Mutating an antibody Fv against ribosomal protein uS15

The target was small ribosomal subunit protein uS15 from Picrophilus torridus: MARMHTRKRGRSGSKRIEVRERPSWIQYSDDEIKEMIVKMRKQGMTKSMIGIRLRDQYAIPGTRPVLHMKLGQVLKENNLESDVPEDLQALIERYKRAMKHLSLNKHDMNNKRKAQLIMSKMLRLIRYYKRTSRLPQDWSLERVLQ

The starting Fv was: VH: QVQLQESGPGLVKPSETLSLTCTVSGFDFGFDSWHWVRQAPGKGLEWLGVIYGAEIPSYNTPFTSRLTISVDTSKNQFSLKLSSVTAADTAVYYCARYNFNFDVHWGQGTLVTVSS VL: EIVLTQSPDFQSVTPKEKVTITCRASQSVSRFLHWYQQKPDQSPKLLIKHASTLESGIPSRFSGSGSGTDFTLTINSLEAEDAATYYCQQTFNSPHTFGQGTKLEIK

This is the structural model for those sequences.
């Protein structure tokens, strides 16, 4: 029974059964689930990681069948949704880690070169997203400093 | 320790191109943002533009057709070219560097006068 | 473009008094608002970054507050050396606009 309604981590082509009713085996309230999501996000987890944690640790197949809202909507209601695409956000986080390491190890030429490559990738991706209107034209890279 | 110094002609004729160079010591251009800011006599600060990581410039809207910011990494310099100048372009020109944590360094500024 | 409007444009102030300068943004800049001091014939000097973080080497009598659209620079006990022009700058959107400036003089 639970296996037919539980989403497992799939291979390729994973399919979700649309659930119109809350699965009876969910033992957490809507508010408890939202609090779990908020906590995991504040710990730095991506939407993908949160979805996997909900499924694997808490047996929650997804936010849509349980909360009737997307995970991104839950994060947005709590002011935790990123305003940049996830691939750009990932590069930003890599850049911040590389720059933090470089501040402690100023003569690490390998890390310096890696940080320069990340910056170049970020700049090209930002240019692409501005051209395709996925970022505003006036979006400023300085927003991501902190 | 980062130091910035502007250089270029102090006098430029109307309709010509204003060209300035900022020489940077103790740093390379791959990490930070490199800015030009100007200040007309007795007036406030005006941000002109930036170049990020020696690659991508971004210009203040009134200047998009006249302004070019570029980098010469072999000389540790970044430059400003402002075409078709008028007396309204008379100002002290500053170069500046800041990173995303907003650690900021300014040049000393250089006065450029646009006059016949 | 984000317009920053400072208030007042000019203020004559008695030493040891508290001085407050405001900066209002035409739209939210979150906390990406910075304060500079500029004395005649000098480059701008960063005082406060990201609304409220005091720059290293700046006296503790300077403080900043605010977020979004309304920001304040405070000088708790004005000293004679604080006579200068003060600017806010936002780095939330390109272009990175400055306020029009606030000139402080000692009375």
């Amino acid at each position: 029974m639970a296996r037919m309604h539980t989403r497992k981590r799939g291979r390729s082509g994973s399919k979700r059964i649309e659930v119109r009713e809350r699965p009876s085996w969910i033992q957490y309230s809507d508010d408890e689930i939202k609090e779990m999501i908020v906590k995991m996000r504040k710990q730095g987890m991506t939407k993908s990681m949160i979805g996997i944690r909900l499924r694997d640790q808490y047996a929650i197949p997804g936010t849509r069948p349980v909360l009737h809202m997307k995970l991104g909507q839950v994060l947005k209601e709590n002011n935790l949704e990123s305003d940049v695409p996830e691939d750009l956000q990932a590069l930003i986080e890599r850049y911040k880690r590389a720059m933090k390491h470089l501040s402690l190890n100023k003569h690490d030429m390998n890390n310096k070169r890696k940080a320069q490559l990340i910056m170049s990738k970020m700049l090209r991706l930002i240019r692409y997203y501005k051209r395709t209107s996925r970022l505003p034209q006036d979006w400023s890279l300085e927003r991501v400093l902190q | 320790q980062v130091q910035l110094q502007e250089s270029g002609p102090g006098l430029v004729k109307p309709s010509e191109t204003l060209s300035l160079t900022c020489t940077v010591s103790g740093f390379d251009f791959g990490f930070d943002s490199w800015h030009w800011v100007r200040q007309a006599p007795g007036k406030g600060l005006e941000w002109l533009g930036v170049i990020y990581g020696a690659e991508i410039p971004s210009y203040n809207t009134p200047f998009t057709s006249r302004l070019t910011i570029s980098v010469d990494t072999s000389k540790n310099q970044f430059s400003l070219k402002l075409s078709s100048v008028t007396a309204a372009d008379t100002a002290v020109y500053y170069c500046a560097r800041y990173n995303f944590n907003f650690d900021v360094h300014w040049g000393q500024g250089t006065l450029v006068t646009v006059s016949s | 473009e984000i317009v920053l409007t400072q208030s007042p444009d000019f203020q004559s102030v008695t030493p040891k008094e508290k001085v407050t300068i405001t900066c209002r943004a035409s739209q939210s800049v979150s906390r990406f608002l910075h304060w500079y001091q500029q004395k005649p014939d000098q480059s701008p000097k960063l005082l406060i970054k990201h609304a409220s973080t005091l720059e290293s080497g700046i006296p503790s009598r300077f403080s900043g507050s605010g977020s979004g659209t309304d920001f304040t620079l405070t000088i708790n006990s004005l000293e004679a050396e604080d006579a200068a022009t003060y600017y806010c700058q936002q780095t939330f959107n390109s272009p990175h606009t400055f306020g029009q400036g606030t000139k402080l003089e000692i009375k």

Numbering runs sequentially along each chain, without an antibody scheme. All structures and outcomes here were computed by a prediction model, and real binding may differ.

The site was mostly helical. Heavy F31 lay against a patch around target M99 and A115, while heavy Y52 and I56 met at target L123. Heavy D28 and E55 formed salt bridges with target K112 and R124, respectively. Light CDR3 ran along target D138 to R143, making several hydrogen bonds. The starting Fv served as the current lead until a design beat it.

1. Light F92I+N93T changed two neighbours in CDR3. Light F92 had rested against target R143 and bonded to it through the backbone, while light N93 hydrogen-bonded to target D138 and R143. Computed binding went down sharply. The model could not place the Fv reliably, so there were no new contacts to read, and neither mutation could be blamed alone.

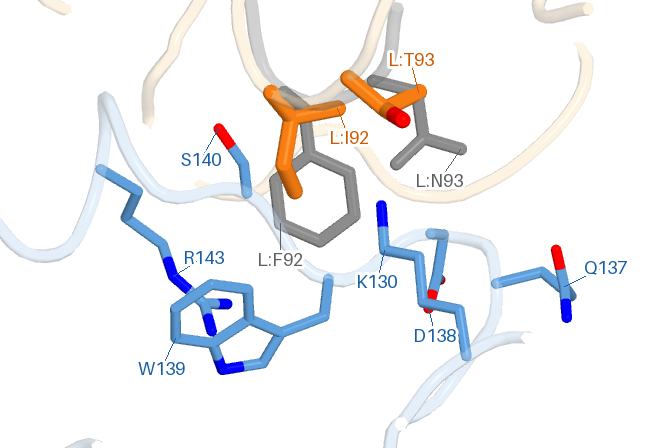
Light F92I+N93T near target D138 and R143, with the old binder laid onto the new pose, old side chains gray, new ones orange and target residues blue. These views use one predicted model apiece and draw its polar contacts as dashes; the discussion ignores those that don't recur across predictions.

2. Light S94R replaced a serine that made a backbone-to-backbone hydrogen bond with target D138. This design came out far behind in the prediction, with no dependable pose. Arginine has the same backbone groups, so its bulk or charge was the likelier problem.

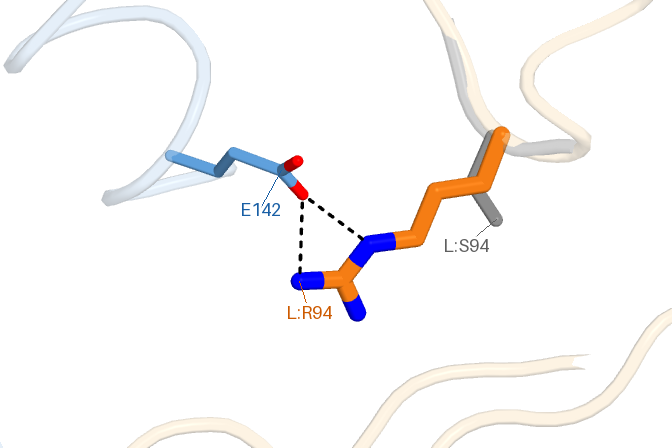
Light S94R and target E142, with the old binder superimposed on the new pose.

3. Heavy F100V shrank a CDR3 residue that lay against target L145. Predicted binding was about the same, and the mutation was not kept. Valine only grazed target Y95, V144 and Q146, but light F32 picked up target L145, which may have compensated.

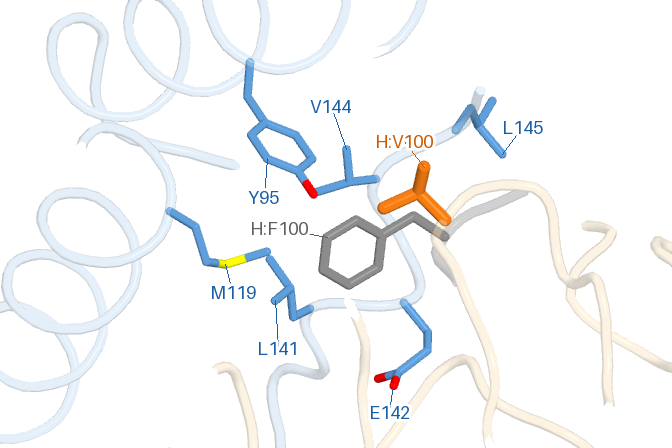
Heavy F100V among target Y95, V144 and L145.

4. Light F92Q put a polar amide in place of the ring beside target R143. By the model, this Fv was much less likely to bind, and its placement was uncertain. A flat aromatic face can stack against arginine, and its absence could explain both this result and design 1.

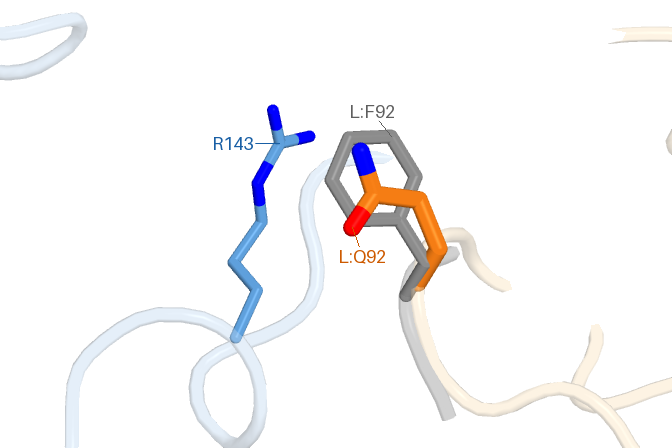
Light F92Q with target R143.

5. Heavy G30F+Y52I changed a glycine that brushed target Q116 and M119, and a tyrosine that contacted target L123, L141 and E142, hydrogen-bonding to the last. The modelled interface deteriorated, and the current lead stood. Heavy F30 settled against target Q116, but heavy I52 retained only target L123, and light CDR3 lost hydrogen bonds to target S140 and R143. Losing the tyrosine was a plausible cause, though the pair did not isolate it.

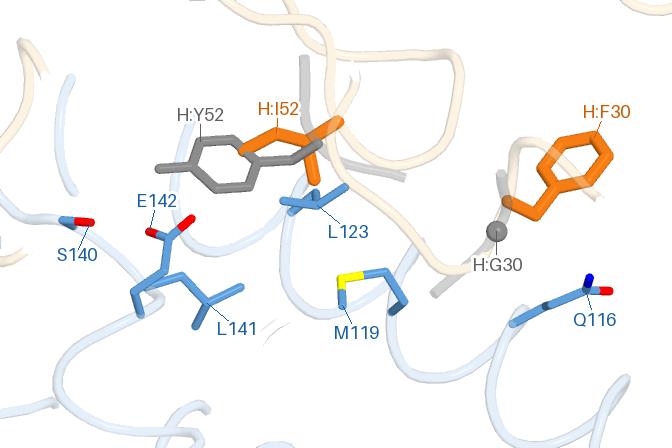
Heavy G30F+Y52I with target Q116, M119, L123 and E142.

6. Heavy Y52L altered only that tyrosine, which spanned target L123 to E142. It was expected to reduce affinity greatly, and no trustworthy pose emerged. Both leucine and isoleucine lack the ring and hydroxyl, suggesting that this spot needed hydrophobic contact together with a polar tip. The contacts did not explain why design 5 suffered less.

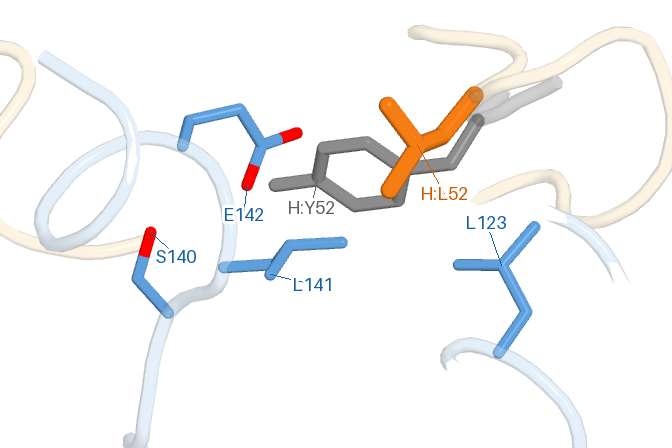
Heavy Y52L with target L123, L141 and E142.

7. Light N93R put a positive charge where asparagine had hydrogen-bonded to target D138 and R143. It came out roughly level in the prediction and was not adopted. The arginine formed a salt bridge with target D138 but also sat near target R143, so attraction and repulsion may have cancelled.

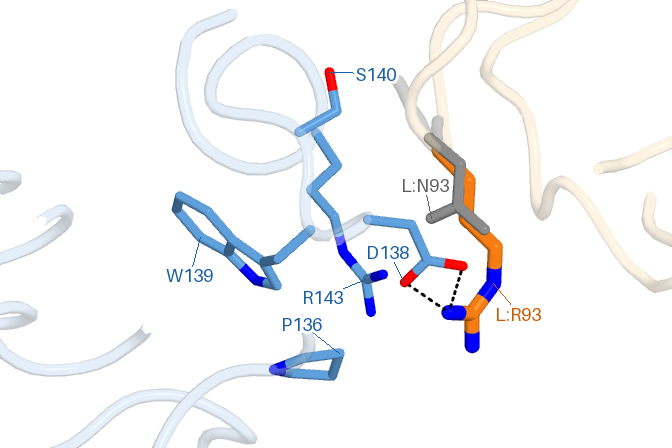
Light N93R beside target D138 and R143.

8. Heavy F31D swapped in an acid for the ring that touched target M99, L102, K112, A115 and Q116. Computed binding fell steeply, leaving no reliable complex to inspect. Burying a carboxylate on this largely nonpolar surface probably cost more than nearby target K112 could repay.

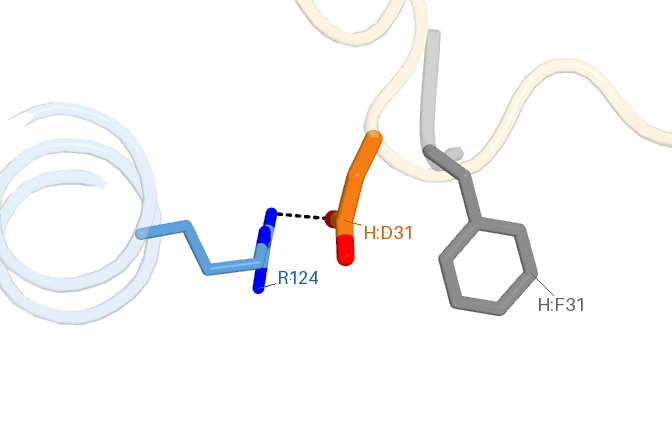
Heavy F31D and target R124, with the old binder overlaid on the new pose.

9. Heavy I56L moved the branch point of a CDR2 side chain that touched target L123. The modelled interface improved, and this became the current lead. Leucine kept that contact and also reached target I126 and R127, while heavy E55 gained a backbone hydrogen bond to target R127. Branching farther from the backbone apparently fitted this helix face better.

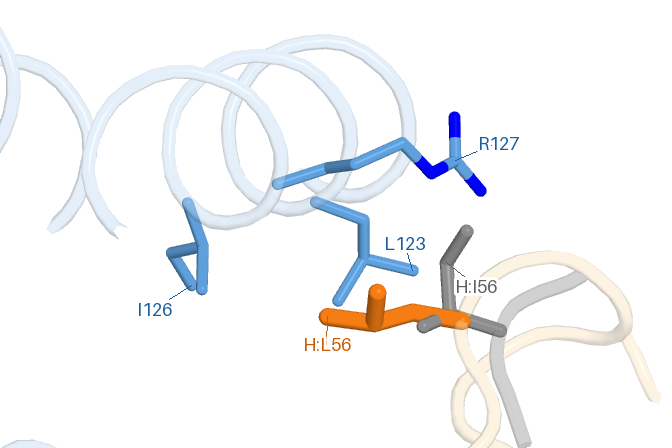
Heavy I56L against target L123, I126 and R127.

10. Light F32N replaced a CDR1 ring that, in the current lead, leaned on target R143 and Q146. The mutation was expected to enhance affinity and was carried forward. Asparagine hydrogen-bonded to the backbone of target E142, and light F92 recovered a backbone bond to target R143 that design 9 had lost. A small amide may have suited these polar surroundings better than a ring.

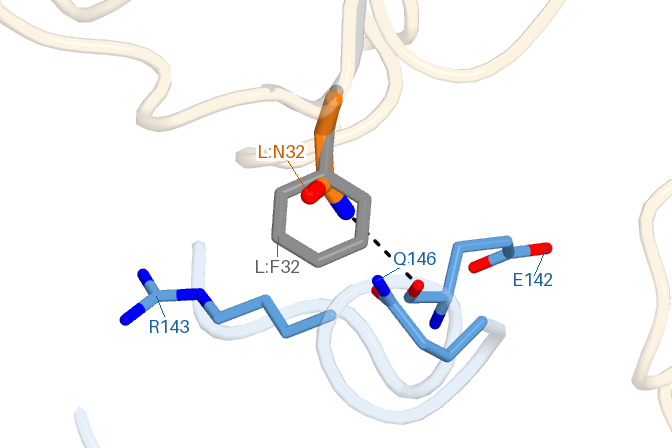
Light F32N near target E142, R143 and Q146.

11. Heavy F31L + light F92Y changed the ring on the target M99/A115 patch and the ring against target R143. The pair came out ahead in the prediction and became the current lead. Heavy L31 lost target L102 but held most of the patch, with a backbone hydrogen bond to target Y95. Light Y92 kept its predecessor's contacts and added a hydrogen bond to target R143. Each preserved the character of the old side chain, and either could have supplied the gain.

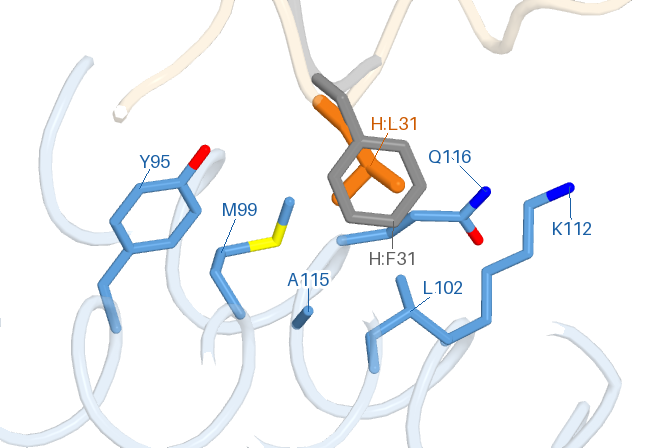
Heavy F31L among target Y95, M99, L102, K112, A115 and Q116.

12. Light N93S shortened the side chain bridging target D138 and R143. Computed binding hardly moved, so asparagine stayed. Serine still touched target D138 and hydrogen-bonded to target R143, which suggested that the lost bond to the aspartate was dispensable.

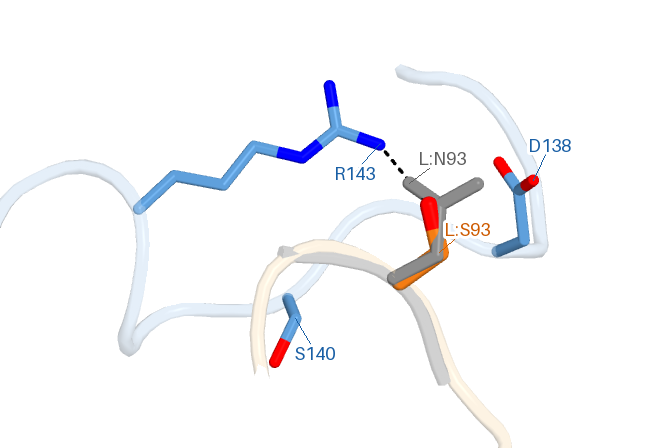
Light N93S with target D138, S140 and R143.

13. Light N93D turned the same bridging amide into an acid of nearly identical shape. The model made this design far less likely to bind and gave it no credible pose. Since arginine and serine had been tolerated, repulsion from target D138 was the likely reason.

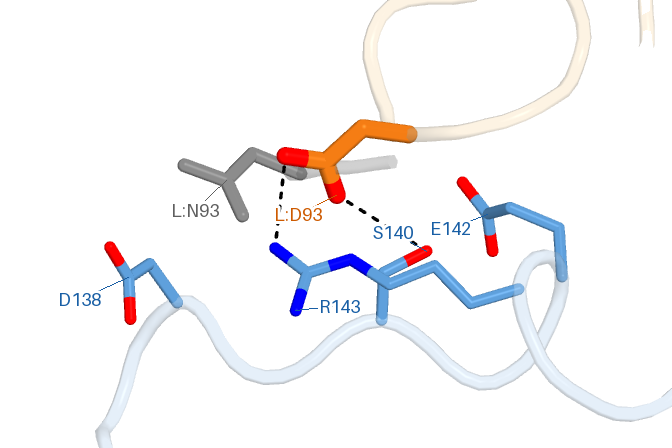
Light N93D with target D138, E142 and R143.

14. Light N93Y placed a large ring where asparagine bonded to target D138 and R143. Expected affinity was essentially unchanged, and the current lead remained. Tyrosine lay against target D138 without either hydrogen bond, so avoiding negative charge seemed to matter more here than size or bonding.

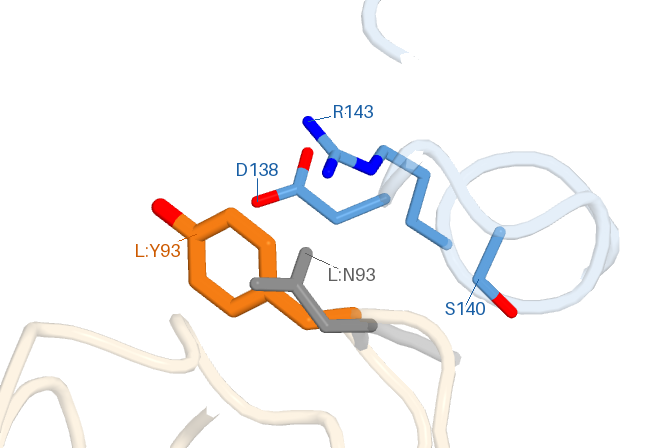
Light N93Y beside target D138, S140 and R143.

The best overall was design 11, carrying heavy F31L+I56L and light F32N+F92Y. It finished far ahead of the start in the prediction, with a confidently modelled interface.

Its sequence was: VH: QVQLQESGPGLVKPSETLSLTCTVSGFDFGLDSWHWVRQAPGKGLEWLGVIYGAELPSYNTPFTSRLTISVDTSKNQFSLKLSSVTAADTAVYYCARYNFNFDVHWGQGTLVTVSS VL: EIVLTQSPDFQSVTPKEKVTITCRASQSVSRNLHWYQQKPDQSPKLLIKHASTLESGIPSRFSGSGSGTDFTLTINSLEAEDAATYYCQQTYNSPHTFGQGTKLEIK

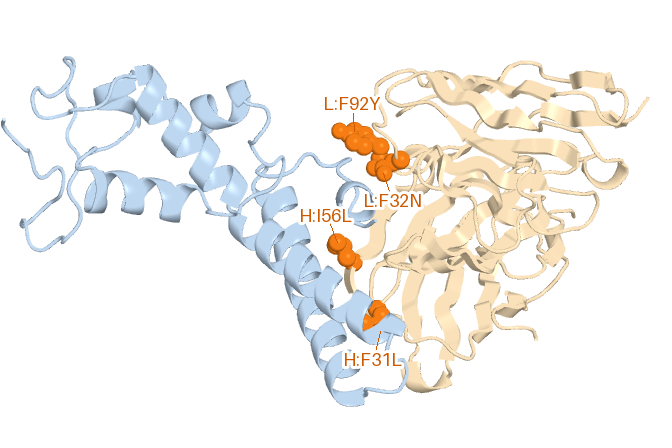
The final complex, with the target pale blue, the Fv pale orange and side chains that differ from the start as orange spheres.

On the target's helices, the predictions favored hydrophobic side chains: leucine or phenylalanine at heavy 31 against target M99 and A115, and leucine at heavy 56 against target L123, I126 and R127. They preferred tyrosine at heavy 52, linking target L123 to E142. Along the polar stretch from target D138 to R143, they favored an aromatic ring at light 92, asparagine at light 32 and serine over arginine at light 94. Light 93 accepted varied side chains, and heavy 100 tolerated valine. The changes to avoid, by the model, were aspartate at heavy 31 or light 93, arginine at light 94, and loss of the ring at heavy 52 or light 92.